The target was a bacterial toxin.

Target sequence: MRKLLQDRAAERDLIGIATYTYKTWGPRQTDRYLDLLEEGIRRIAQHPEAGEPRDDLLPHYWSVRIEHHVVFYTFTDSEVRIRRVLHEMMDLGRHL

Starting nanobody (numbered sequentially along the chain): QVQLVESGGGLVQAGGSLRLSCAASGRTSRIFLMGWFRQAPGKEREFVAAIDVKKDITYYADSVKGRFTISRDNAKNTVYLQMNSLKPEDTAVYYCAALALIRRFSGYPSPRAYWGQGTQVTVSS

Backbone model:
Amino acid sequence: MRKLLQDRAAERDLIGIATYTYKTWGPRQTDRYLDLLEEGIRRIAQHPEAGEPRDDLLPHYWSVRIEHHVVFYTFTDSEVRIRRVLHEMMDLGRHL
Amino acid sequence: QVQLVESGGGLVQAGGSLRLSCAASGRTSRIFLMGWFRQAPGKEREFVAAIDVKKDITYYADSVKGRFTISRDNAKNTVYLQMNSLKPEDTAVYYCAALALIRRFSGYPSPRAYWGQGTQVTVSS
Repeated sequence: MRKLLQDRAAERDLIGIATYTYKTWGPRQTDRYLDLLEEGIRRIAQHPEAGEPRDDLLPHYWSVRIEHHVVFYTFTDSEVRIRRVLHEMMDLGRHL
Repeated sequence: QVQLVESGGGLVQAGGSLRLSCAASGRTSRIFLMGWFRQAPGKEREFVAAIDVKKDITYYADSVKGRFTISRDNAKNTVYLQMNSLKPEDTAVYYCAALALIRRFSGYPSPRAYWGQGTQVTVSS
């Protein structure tokens, strides 16, 4: 199993998602939604080649849609690195 | 890993004031947001106010803007909700809730919510 790493930008993205969900739907929904994101990220770490290649956006980037967010990552034989977690409605070229 | 204890609720006449406190204990260094929700009988729980404890940025529901003030003390582990000009519509159980970064599965850091048991606020006419 590859080592799972997280860029500081992805951590900030998750903090923002959690803050928004907390204010809008409350702490219970925040935990449920973050659990879904985390489960999806765990699946990425297990099978990173199952995602969508996104060399159209950045070299060697991959993505997986989880609920209303798109997780962007890169990987090698030994690690998976979560780069960003962006809302599906964002202009991805502007925010990467 | 984080426990939240609310206090300060009670019975007050319309136009009065109350101050709620929420003390956090446990692994509090990873808390980045603390705030308040309320639930009136037969209604859905609604957001009241929150403070980003790192940046001191505050957020308020429209229904309480100008009447309620959220703050925290220098210890960073307690937040207060000063409720002024109280109305019967403010009657509810008030819940403290916080977000903290924790290491979930495999040590991957992610936000998690914590909440208290609630404190009753009753505003009489």

All structures and binding outcomes here were computed, not measured in experiments.

## Variant 1: L33Y

L33Y replaced a CDR1 leucine that rested against the target's Thr19 and Tyr22. Predicted binding was far weaker than for the starting design, which remained the template. The complex could not be modelled reliably, though a tyrosine ring may be too bulky to fit against this helix.

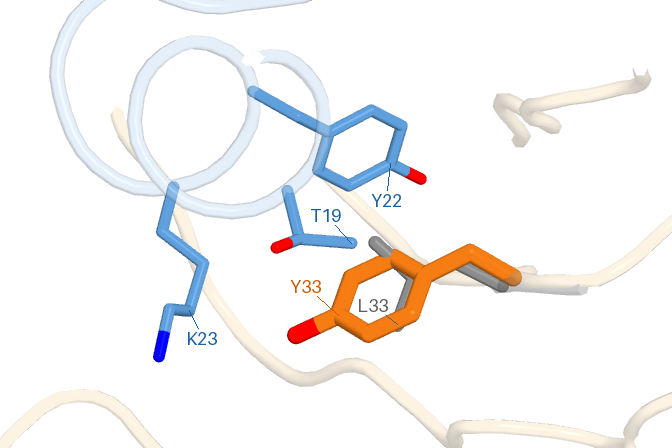
L33Y near target Thr19, Tyr22 and Lys23, with the old side chain gray, the new one orange and the target's residues blue. Throughout, dashed lines are the polar contacts of just the one model drawn; a bond that most other predictions lack is treated as absent in the text.

## Variant 2: A50V and L101A

The binder's Ala50, in CDR2, only grazed target Tyr22, while its Leu101, in CDR3, contacted target Glu11 and Ile15. This variant scored far below the template and was dropped. No trustworthy binding arrangement emerged. Crowding by valine or lost coverage from alanine could be responsible, but the pair could not be separated.

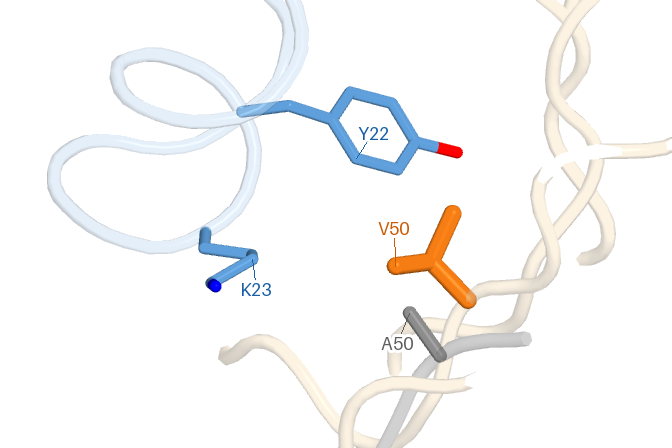
A50V near target Tyr22 and Lys23.

## Variant 3: S110R

S110R changed a CDR3 serine that just brushed target Leu34. Predicted affinity rose, and this became the template. The arginine lay against target Glu38, while the binder's Arg104 lost its salt bridge and packing there. A long, positive side chain probably suits this acidic stretch of helix.

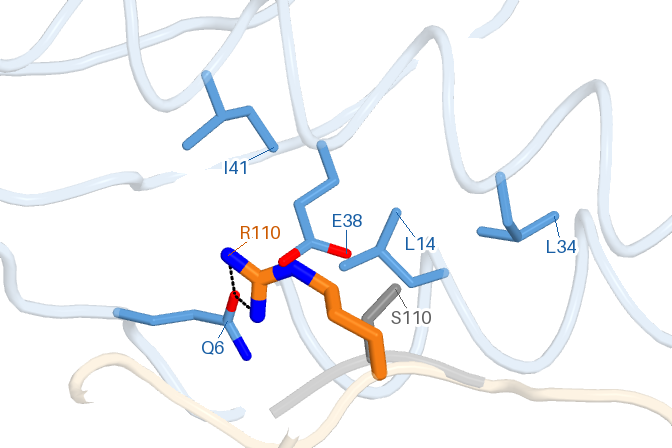
S110R among target Gln6, Leu14, Leu34, Glu38 and Ile41.

## Variant 4: L33I

L33I returned to the binder leucine lying across target Thr19 and Tyr22. The variant was predicted to bind much worse and was discarded. Isoleucine kept Tyr22 but lost Thr19. Since it matches leucine in size and only branches closer to the backbone, this result and the tyrosine one suggest a need for leucine's particular shape.

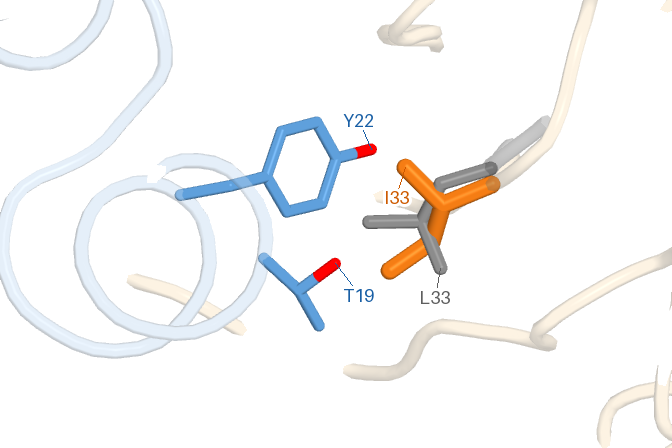
L33I beside target Thr19 and Tyr22.

## Variant 5: L101V and R104L

In CDR3, Leu101 touched target Glu11 and Ile15, and Arg104 formed a salt bridge with target Asp35. Predicted binding was about the same, so the template stayed. Valine retained only Ile15, and the new leucine made no lasting contact. A salt bridge from binder Arg110 to target Asp31 and extra contacts from binder Tyr108 may have compensated.

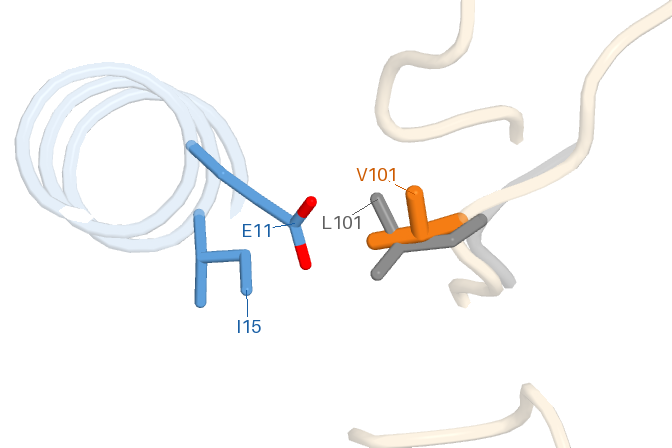
L101V beside target Glu11 and Ile15.

## Variant 6: P111N

P111N replaced a CDR3 proline nestled among the target's Leu14, Ala18 and Leu34. It was predicted to diminish binding sharply and was not kept. The variant could not be placed on the target with confidence. Asparagine probably suits this nonpolar patch poorly, and it also lacks the ring that restrains the loop's backbone.

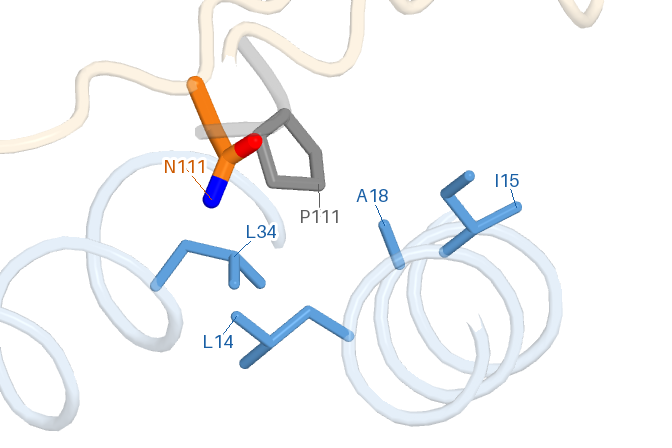
P111N, laid onto the earlier design's pose, near target Leu14, Ile15, Ala18 and Leu34.

## Variant 7: L99F and A113L

In CDR3, Leu99 contacted target Ala18 and Tyr22, while Ala113 touched target Pro27 and hydrogen-bonded through its backbone to target Asp31. Predicted affinity fell steeply, and neither substitution was kept.

Phenylalanine traded Ala18 for target Thr30, and the new leucine lost the Asp31 bond. The backbone hydrogen bonds from binder Gly35 and Ala97 to Tyr22 also vanished, despite some gains elsewhere. Extra bulk at either position may have disturbed the close fit.

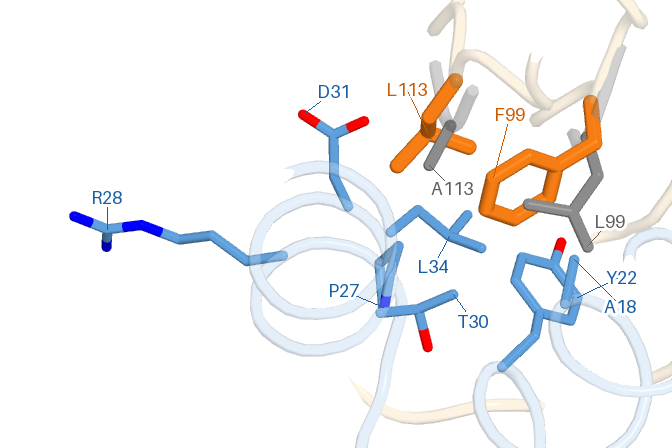
L99F and A113L near target Ala18, Tyr22, Pro27, Thr30 and Asp31.

## Variant 8: A97G

Ala97, at the base of CDR3, sat against target Tyr22 and Pro27, with a backbone hydrogen bond to Tyr22. A97G scored below the template and was set aside. The hydrogen bond survived but the packing did not, suggesting that the methyl group filled useful space. A new salt bridge from binder Arg112 to target Asp31 apparently did not make up for it.

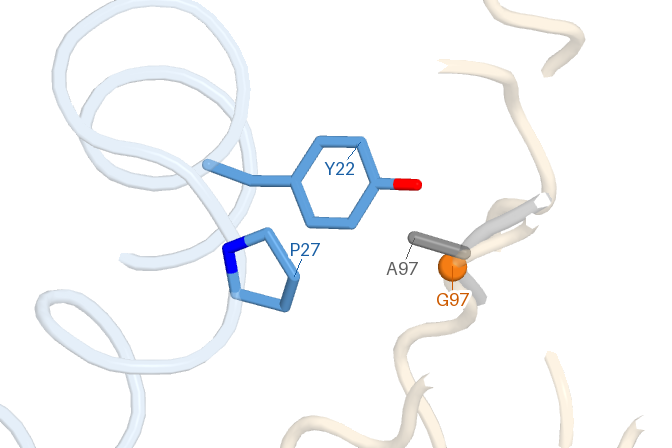
A97G beside target Tyr22 and Pro27.

## Variant 9: S106P and Y108F

In the template's CDR3, Ser106 had no consistent target contact, and Tyr108 lay against target Leu4 and Gln6. The variant was predicted to bind better and became the template.

Proline only skimmed Leu4, while phenylalanine kept the earlier contacts and added target Leu14, Glu38 and Ile41. Binder Arg104 also regained its Glu38 salt bridge. Removing the hydroxyl may have settled the ring into a largely nonpolar pocket, and proline may have stiffened the loop, but neither was tested alone.

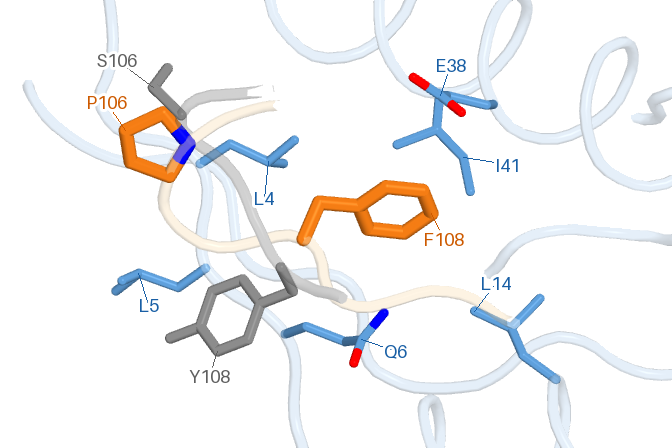
Y108F and S106P near target Leu4, Gln6, Leu14, Glu38 and Ile41.

## Variant 10: Y59W

Y59W enlarged a CDR2 ring that leaned on target Thr19 and Lys23. Predicted binding hardly changed, and tyrosine was retained. Tryptophan touched the same residues, so its additional surface seemed to find nothing new to cover.

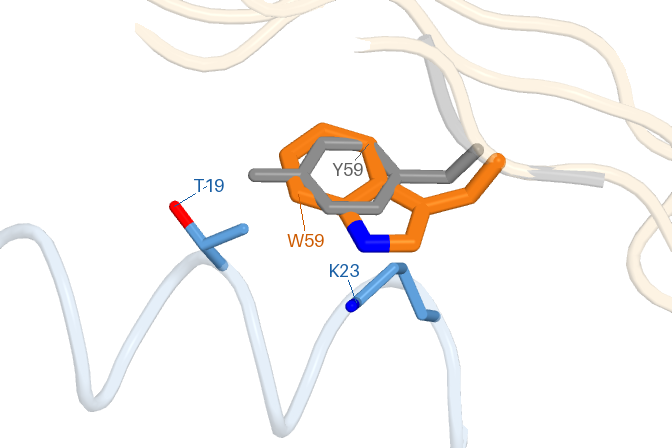
Y59W beside target Thr19 and Lys23.

## Variant 11: A113S

A113S added a hydroxyl to the binder alanine that touched target Pro27 and bonded through its backbone to target Asp31. It scored level with the template and was not adopted. Serine kept those contacts and added hydrogen bonds to Asp31 and the Pro27 backbone, while binder Ala97 lost its Pro27 contact. The new bonds may merely have repaid the cost of displacing water.

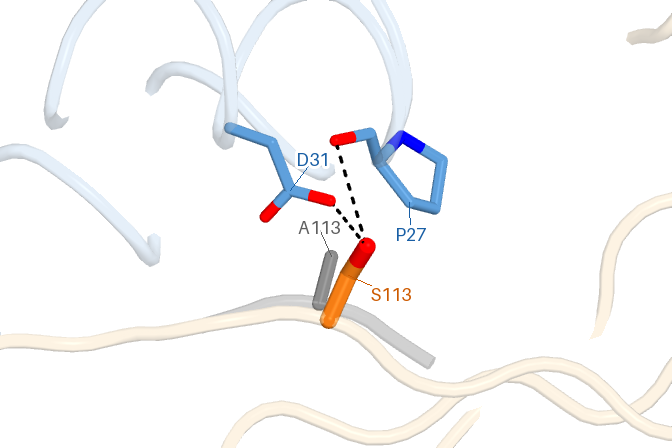
A113S beside target Pro27 and Asp31.

## Variant 12: P109V

Pro109, in CDR3, lay against target Gln6 and formed a backbone hydrogen bond with it. P109V was predicted to boost binding and was carried forward. Valine kept only the hydrogen bond. Binder Pro111 gained target Ile15 but lost Leu34, and binder Arg104 lost its bridge to target Asp35. These contacts do not clearly explain the gain, though the loop may have seated more comfortably.

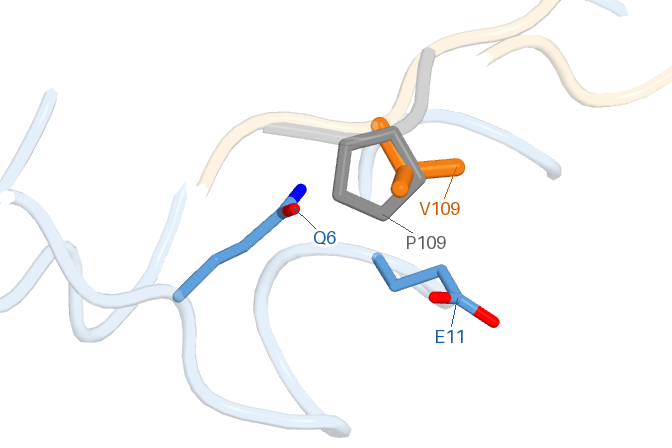
P109V near target Gln6 and Glu11.

## Variant 13: L101V

This time L101V came alone, shortening the binder side chain that touched target Glu11 and Ile15. Predicted affinity held steady, and the template was unchanged. Valine kept Ile15, while binder Arg30 and Val109 picked up Glu11, perhaps offsetting the lost contact.

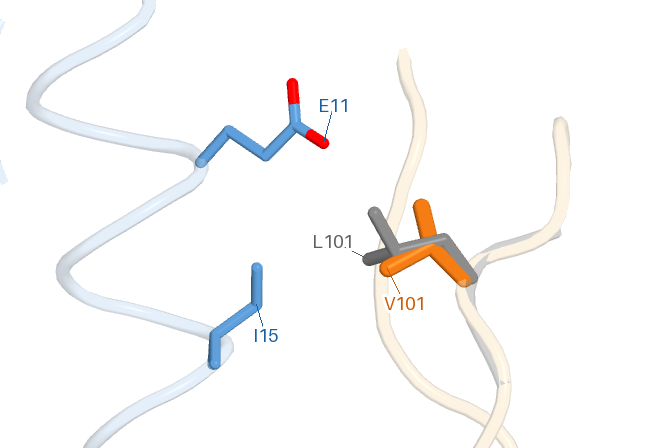
L101V next to target Glu11 and Ile15.

## Variant 14: L101Q

L101Q put a polar side chain in place of the same binder leucine, against target Glu11 and Ile15. The variant was predicted to bind about equally well and was not kept. Glutamine still touched Ile15, and binder Val109 again reached Glu11. The site apparently did not require a strongly hydrophobic residue.

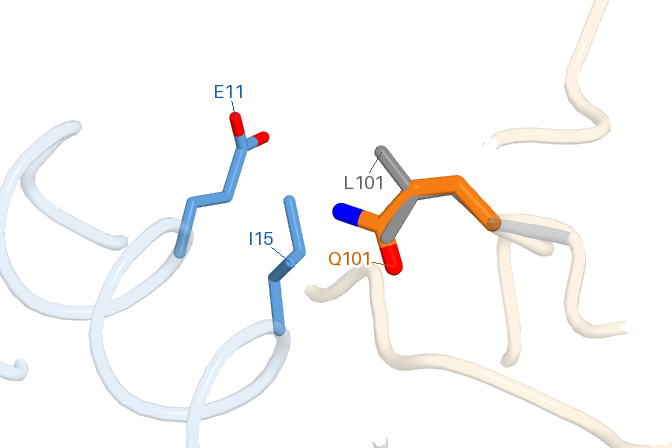
L101Q beside target Glu11 and Ile15.

## Variant 15: Y59F and L101V

The binder's Tyr59 now contacted only target Lys23, and its Leu101 still touched target Glu11 and Ile15. The pair scored on a par with the template, which stayed. Phenylalanine kept Lys23, and valine behaved as it had alone, suggesting that the tyrosine hydroxyl contributed little.

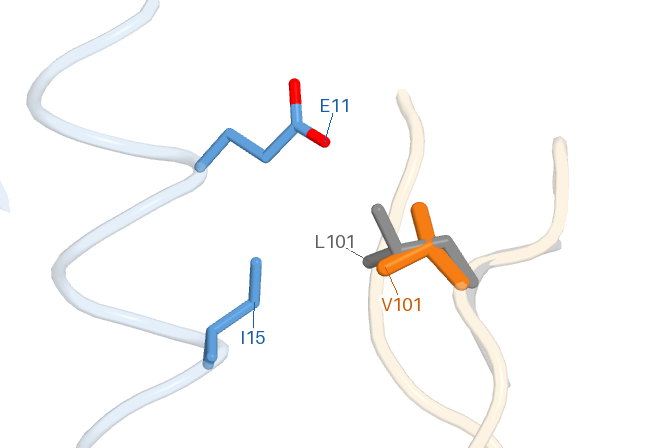
L101V with target Glu11 and Ile15.

## Variant 16: R112D

R112D reversed the charge of a CDR3 residue that made only glancing contact with target Asp31. Predicted binding was essentially unchanged, and arginine stayed. Aspartate brought a like charge close to Asp31, but binder Arg104 regained its bridge to target Asp35, which may have balanced the repulsion.

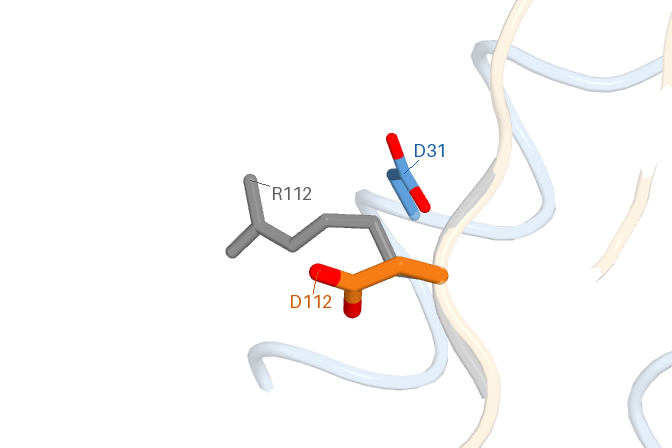
R112D near target Asp31.

## The final design

The best design was variant 12, carrying S106P, Y108F, P109V and S110R. It was predicted to bind far better than the starting nanobody, with a confidently modelled interface.

Final sequence: QVQLVESGGGLVQAGGSLRLSCAASGRTSRIFLMGWFRQAPGKEREFVAAIDVKKDITYYADSVKGRFTISRDNAKNTVYLQMNSLKPEDTAVYYCAALALIRRFPGFVRPRAYWGQGTQVTVSS

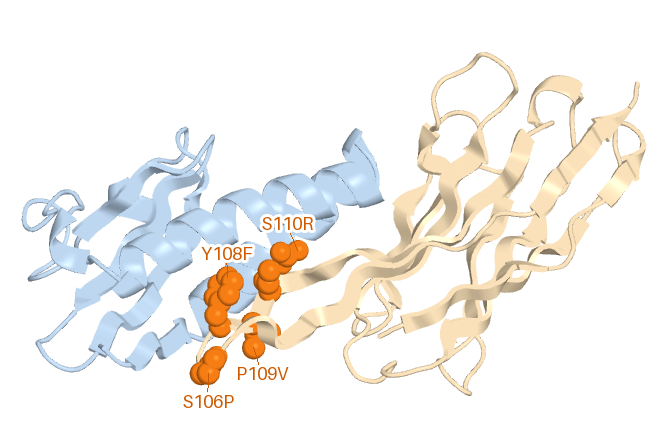
The whole final complex, with the target pale blue, the binder pale orange and side chains that differ from the start as orange spheres.

## What the predictions favored

Around target Tyr22 and Pro27, the predictions favored a close fit from the binder's Leu33, Phe37, Ala97 and Leu99, backbone hydrogen bonds from its Gly35 and Ala97, and a small residue at its position 113.

In CDR3, they favored Pro111 against target Leu14, Ile15 and Ala18, and Phe108, introduced with Pro106, near target Leu14 and Ile41. Valine was preferred to proline at binder position 109, keeping the backbone bond to target Gln6. The acidic helix face suited binder Arg110, which ended up bridging target Asp31, Asp35 and Glu38.

Binder position 59 accepted every aromatic tried, 101 took valine or glutamine, and 112 tolerated a charge reversal, all without predicted gain. The changes to avoid were reshaping binder Leu33, trimming Ala97, putting asparagine at 111, enlarging 99 and 113 together, and pairing A50V with L101A.